Designing a minibinder against a Blastocystis KOW domain-containing protein

Target sequence: MVKCLKSGKVVILTAGKYAGKKAVIVKVNEEGDGKYKFPYAVVCGVARPPRKVYTKMSEKAVAKRTSMRVFTKVVNLQHFMPTRYNVEFDFSALPAKEVAPEEKKAALKKIAQTFQQSYLKQNEITKERTKAGVAYLFKKLHF

Starting binder sequence: SRMERRVRVAERILRRLLRRAYRELPGDEIELINMWERIAERYLRENEEARRAGDEREARRTLRILLWLMDIIIDALENN

Backbone model:
Amino acid sequence: MVKCLKSGKVVILTAGKYAGKKAVIVKVNEEGDGKYKFPYAVVCGVARPPRKVYTKMSEKAVAKRTSMRVFTKVVNLQHFMPTRYNVEFDFSALPAKEVAPEEKKAALKKIAQTFQQSYLKQNEITKERTKAGVAYLFKKLHF
Amino acid sequence: SRMERRVRVAERILRRLLRRAYRELPGDEIELINMWERIAERYLRENEEARRAGDEREARRTLRILLWLMDIIIDALENN
């Protein structure tokens, strides 16, 4: 386990349904537990990245093109590649324990709105490393 | 194969970039690069095992992932 694997690290998933997608580490459990017998991370990622927008687009078109599908998943630490990027997002909307599907869906909707606003306002980020991380998180990778 | 040729080209580029990176980058970046190399090496080993076992599906899968990871690492090192 290395120090860089902590909340806020941007990673690229290498296995499973979301292989090729980028995600952010929400938390790490280096020892595993009764449910997961391997070291794991909870990640929150971008299943569908936003599309490019231009200043001439209507507000409605902008909202449509930048809407995102996000996901959360428990991932074995061997099934992602860490990047050099770190970002700062509030993941407090994600429940700490198993919850009803509707509650999970509502939490993910809030995260998707947060991601959308970060994408739209990325030019307002003053910390260059964070700005670069946000840009990278929403960049499409061809897998 | 075509994919095998692409891996060989990527390997030559990556070797050059890695020599430069180890010479020029600070220790925390080197630590991250070491992680990337271990991950790529794991897929190379899995590919070799799959080929020895005659498991063509697994050999193709691991080779594709290896090439993809090498391309990502090359991009990261070129844009450092």

All structures and binding effects described here are computed predictions, not experimental measurements.

1. What happens when the binder takes M35->E in helix 2 and N80->D at its tail? Predicted binding is about the same. M35 lies against the target's V2, C4, L5 and P82, while the charged glutamate keeps only V2 and P82. Position 80 just grazes the target's R84 either way. The starting binder remains the parent sequence.

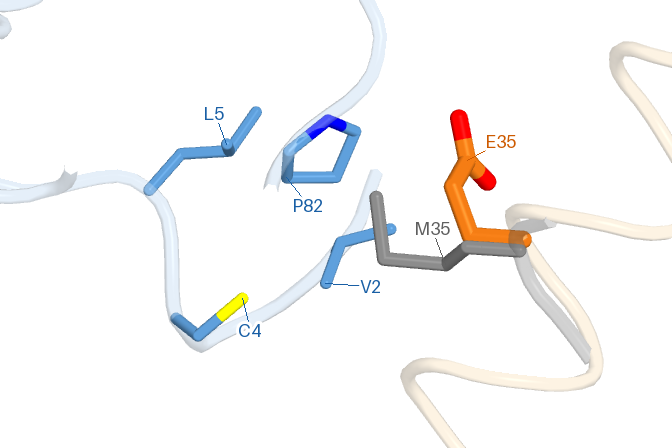
Binder mutation M35->E beside target V2, C4, L5 and P82, with the old side chain gray, the new one orange and target residues blue. Throughout, dashed lines are the polar contacts of just the one model drawn; the text follows the consensus of the predictions, so the two can differ.

2. How does the binder fare with E29->F, in the loop before helix 2, and M35->N? This mutant is expected to be a much weaker binder, and it cannot be placed reliably on the target. Phenylalanine cannot form E29's salt bridge with target R84, and asparagine is shorter and more polar than methionine. Either could matter, and both are dropped.

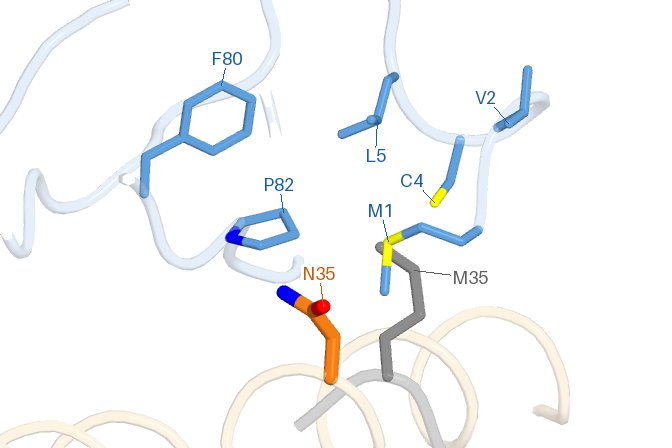
Binder mutation M35->N near target V2, C4, L5 and P82.

3. What about D28->E in that loop, with E46->L in helix 2? The predicted effect is neutral. Neither position holds a steady contact with the target, before or after. Binder Y43 loses its hydrogen bond to target T14 at no evident cost, and the parent sequence stands.

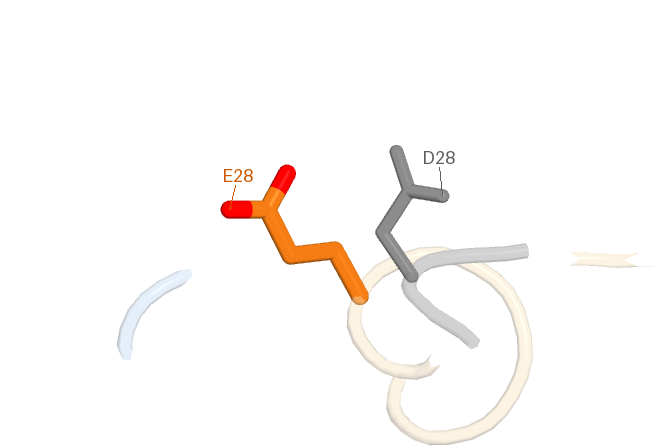
Binder mutation D28->E, with no target residue close enough to draw.

4. What follows from L32->A in helix 2 and A76->M in helix 3? The result is a large predicted loss, so neither is kept. L32 rests on target P82, T83 and R84, whereas alanine only brushes C4 and P82. M76 reaches target M81 and T83, but the backbone hydrogen bond from position 76 to R84 disappears. Trading bulk between these sites may shift the binder, since its R64 and W68 also lose hydrogen bonds.

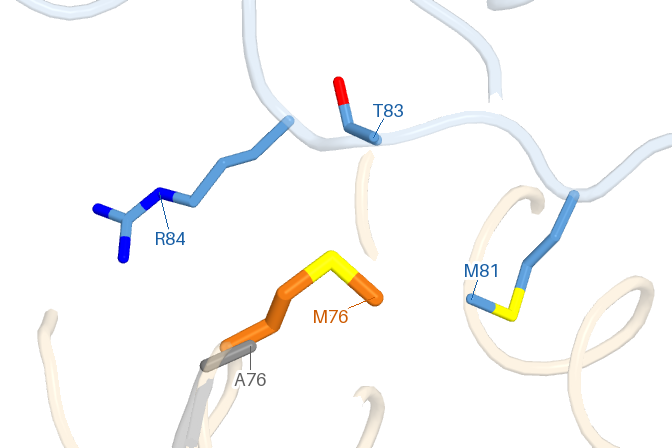
Binder mutation A76->M beside target M81, T83 and R84.

5. And if the same positions become L32->N and A76->D? Predicted binding is far weaker, and the mutant is set aside. D76 forms a salt bridge with target R84, but N32 touches only C4. Both mutants at these sites give up leucine's nonpolar cover of target P82 to R84, a plausible shared cause, although both also replace the small A76.

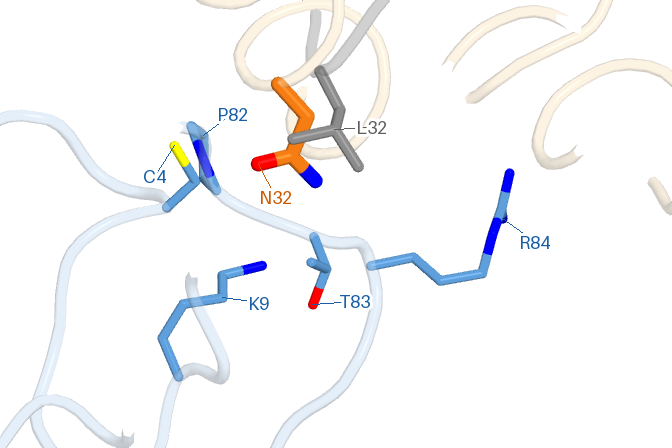
Binder mutation L32->N near target C4, P82, T83 and R84.

6. What do R64->M and W68->R do in helix 3? They are predicted to weaken binding greatly and are discarded. R64 hydrogen-bonds to the backbone of target F143, while methionine makes no lasting contact. W68 covers target I12, G20 and F143 and hydrogen-bonds to the H142 backbone. Arginine keeps only G20 and F143, and is probably a poor substitute for a broad ring on this nonpolar patch.

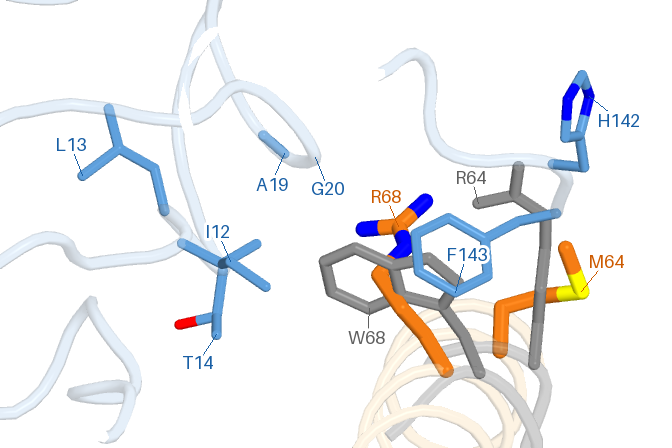
Binder mutations W68->R and R64->M near target I12, G20, H142 and F143.

7. How do R42->K in helix 2 and D75->N in helix 3 compare with the parent sequence? The pair brings a predicted gain. K42 leans on target Q78, where arginine made a backbone hydrogen bond, and position 75 has no steady contact in either form. Binder I39 gains target T14 and F80, and Y43 bonds to the T14 backbone, suggesting that helix 2 sits more snugly. Neither mutation can be credited alone, and both enter the new parent sequence.

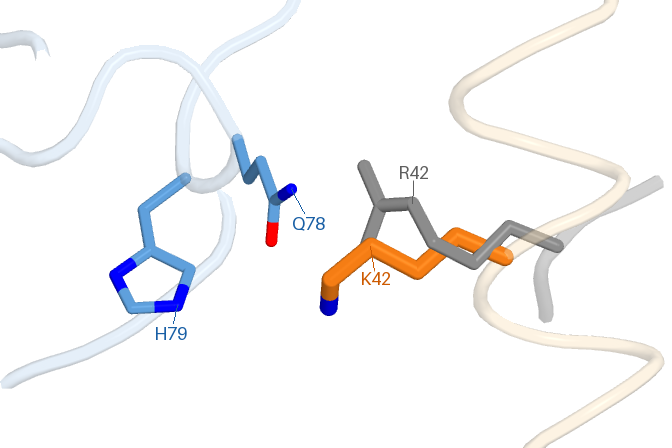
Binder mutation R42->K beside target Q78 and H79.

8. Do R38->A in helix 2 and E56->D in helix 3 matter? Predicted binding hardly changes. Neither site engages the target with its old or new side chain, which probably explains the tolerance. Neither mutation is carried forward.

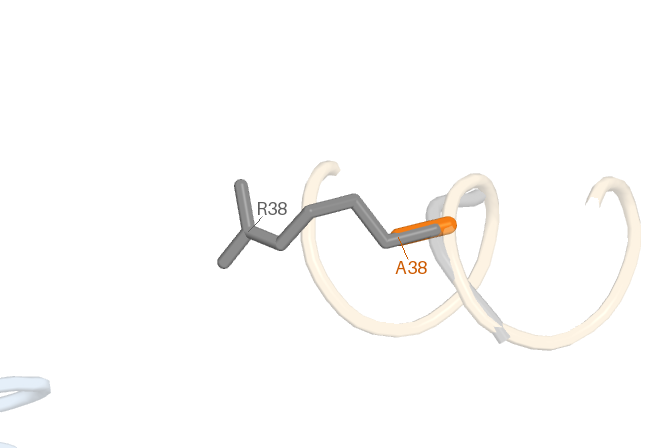
Binder mutation R38->A, with no target residue close enough to draw.

9. What comes of R64->S and N79->V, both in helix 3? The predicted effect is strongly negative, so the parent sequence stays. Serine loses arginine's hydrogen bond and packing with target F143. Binder I39 also slips off target T14 and F80, and I72 off L141. Position 79 has no steady contact before or after, so the contacts leave its share unexplained.

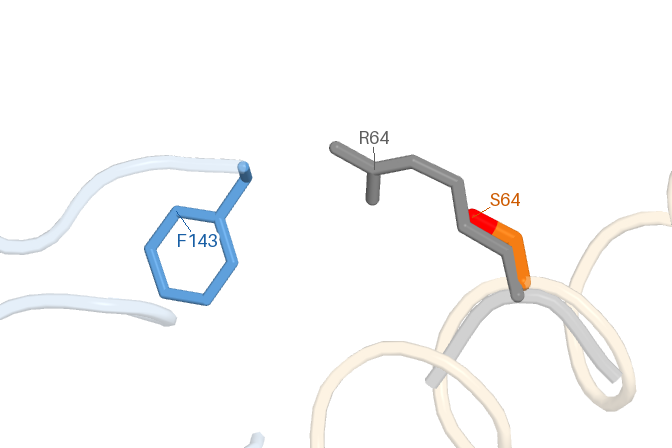
Binder mutation R64->S near target F143.

10. What if the binder carries M35->I in helix 2 and I72->V in helix 3? It is expected to be a weaker binder, and neither mutation is retained. I35 loses target C4 and L5, and the shorter V72 keeps M81 but loses I12 and L141. Glutamate at 35 shed the same contacts with little predicted effect, so reduced nonpolar reach at 72 is the likelier cause.

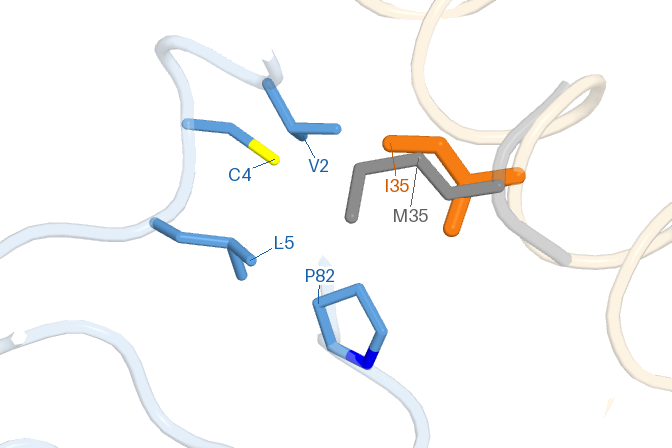
Binder mutation M35->I beside target V2, C4, L5 and P82.

11. What is the effect of R6->M in helix 1 and A40->L in helix 2? Together they are predicted to strengthen binding, and this mutant becomes the parent sequence. Neither site contacts the target steadily, so any influence is probably indirect, perhaps through how the binder's helices fit together. Binder E29 adds packing on target R84 and a salt bridge with R129, and E31 meets V2, while M35, W36 and I39 give up some packing.

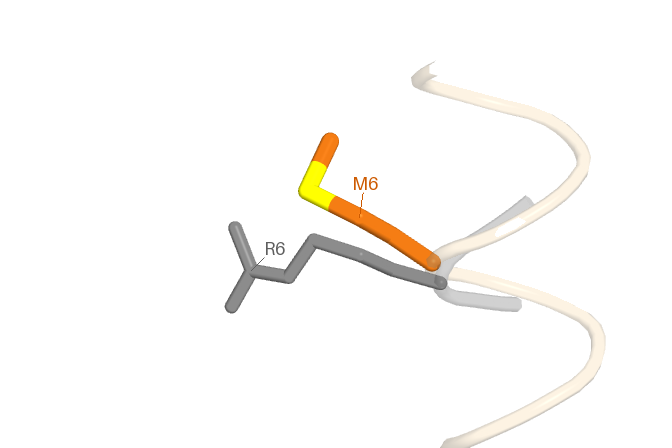
Binder mutation R6->M, with no target residue close enough to draw.

12. How do I65->D and L69->V in helix 3 turn out? Predicted binding is much weaker, and both are rejected. I65 touches target T14 and M81, and L69 also touches M81. Neither replacement stays in contact. A charge and a shorter branch probably suit that methionine poorly, though their effects cannot be separated.

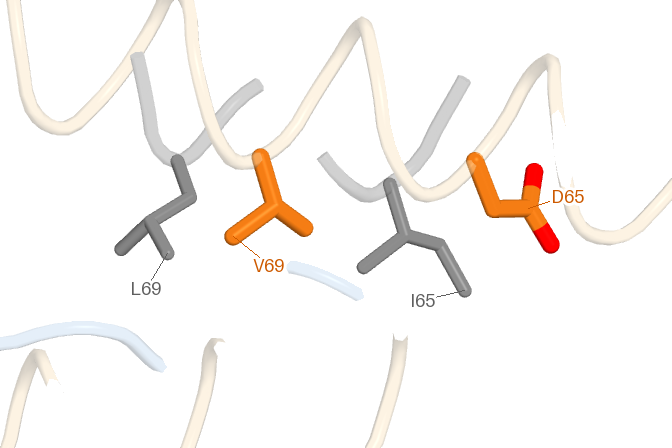
Binder mutations I65->D and L69->V, with the old binder laid onto the new pose and no target residue close enough to draw.

13. What results from L67->K in helix 3 and N80->F at the tail? A large predicted loss follows, leaving the parent sequence unchanged. Lysine abandons leucine's nonpolar contact with target F143. The new phenylalanine settles on target R84, while binder E29 loses its packing there and its salt bridge with R129. Either the lost F143 contact or crowding around R84 could be responsible.

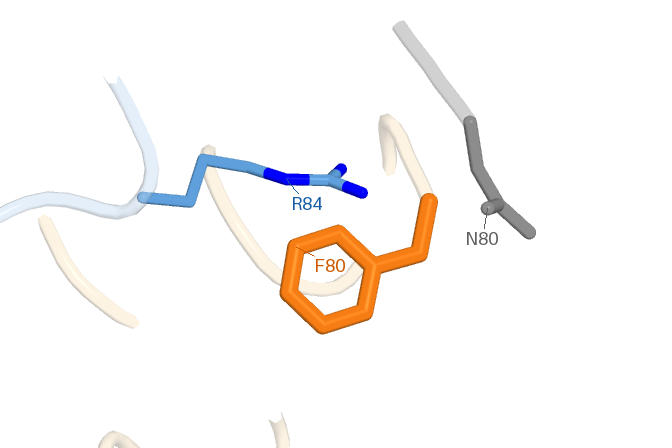
Binder mutation N80->F beside target R84.

14. What about R64->A and N75->F in helix 3? The predicted effect is negligible, and neither is adopted. Alanine loses the hydrogen bond to target F143. N75, which in this parent sequence hydrogen-bonds to target Y85, gives way to a ring lying against Y85, A132, Y136 and K139. That packing may offset a loss, or R64 may matter less than mutants 6 and 9 suggest.

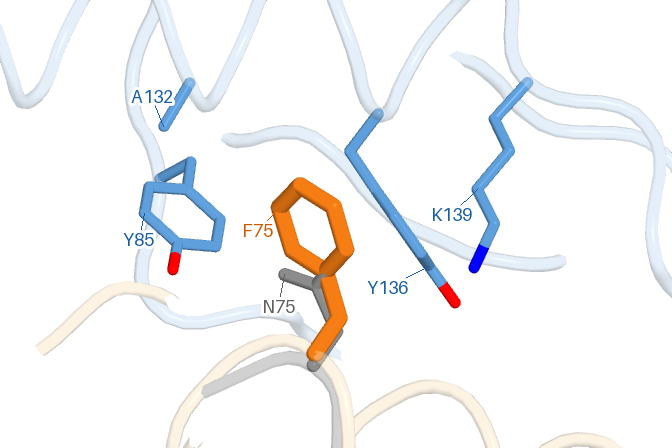
Binder mutation N75->F among target Y85, A132, Y136 and K139.

15. How does the binder respond to K42->M in helix 2 and L67->F in helix 3? Predicted binding stays level, so the parent sequence is kept. Methionine drops the hydrogen bond that K42 now makes to the target's Q78 backbone. Phenylalanine preserves the contact with target F143 that lysine lost, consistent with a preference for nonpolar side chains at 67.

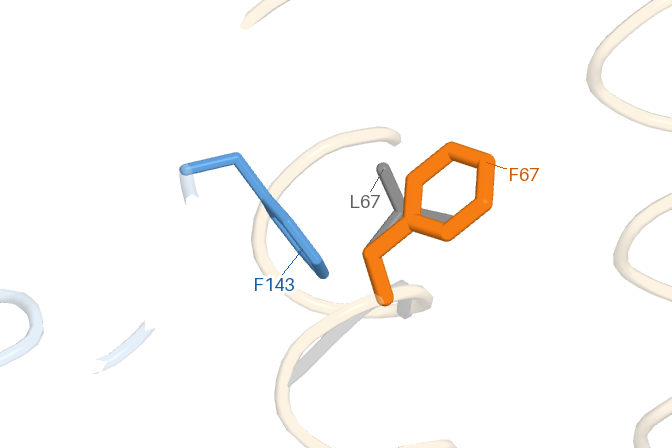
Binder mutation L67->F beside target F143.

16. What do D71->Y and N79->Y do in helix 3? The mutant is expected to be a far weaker binder. D71 hydrogen-bonds to target Y136 and touches L141 and F143, while N79 now makes a backbone hydrogen bond with R84. Neither tyrosine keeps a steady contact, perhaps because the rings are too bulky here, and both are dropped.

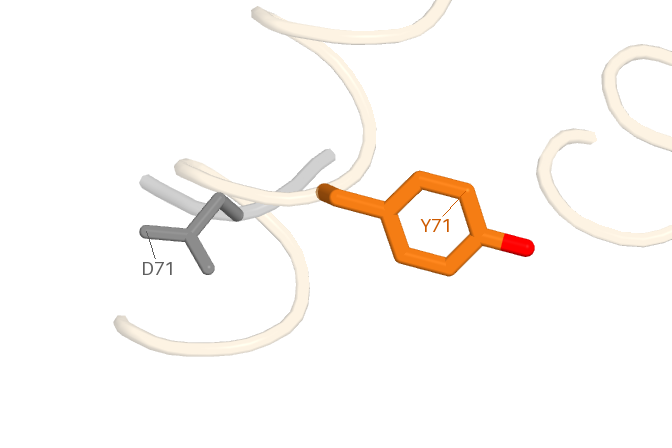
Binder mutations D71->Y and N79->Y, with the old binder laid onto the new pose and no target residue close enough to draw.

The best design is mutant 11, which carries R6->M, A40->L, R42->K and D75->N. Its interface is modelled with confidence, and its predicted binding is much stronger than the starting binder's.

Final binder sequence: SRMERMVRVAERILRRLLRRAYRELPGDEIELINMWERILEKYLRENEEARRAGDEREARRTLRILLWLMDIIINALENN

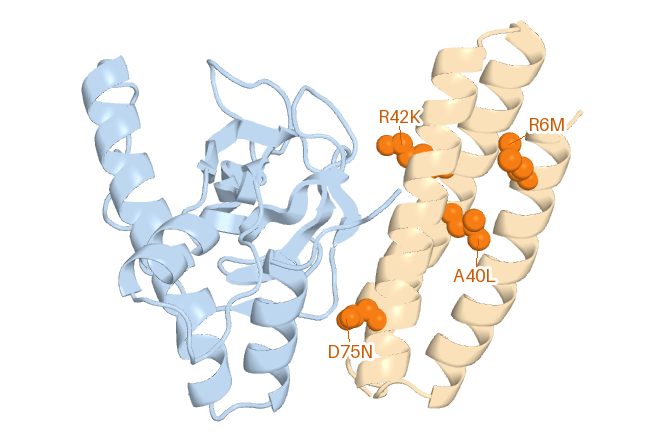
The final complex, with the target pale blue, the binder pale orange and side chains that differ from the start as orange spheres.

What does this target want from a binder? The predictions favor nonpolar coverage from helices 2 and 3: leucine at 32 over target P82 to R84, I65 and L69 against M81, isoleucine at 72 reaching I12, and tryptophan at 68 across I12, G20 and F143. Leucine or phenylalanine suits position 67. Around this core, they favor an acidic residue at 29 facing target R84 and R129, aspartate at 71 by Y136, and compact A76 and N79 near R84. Binder positions 35, 42, 64 and 75 accept some substitutions, and M6 with L40 appears helpful from outside the interface.

The predictions argue against shrinking the core side chains, making them polar or charged, or adding bulky rings at 71, 79 or 80. Because every mutant pairs two mutations, each single-position preference remains an inference.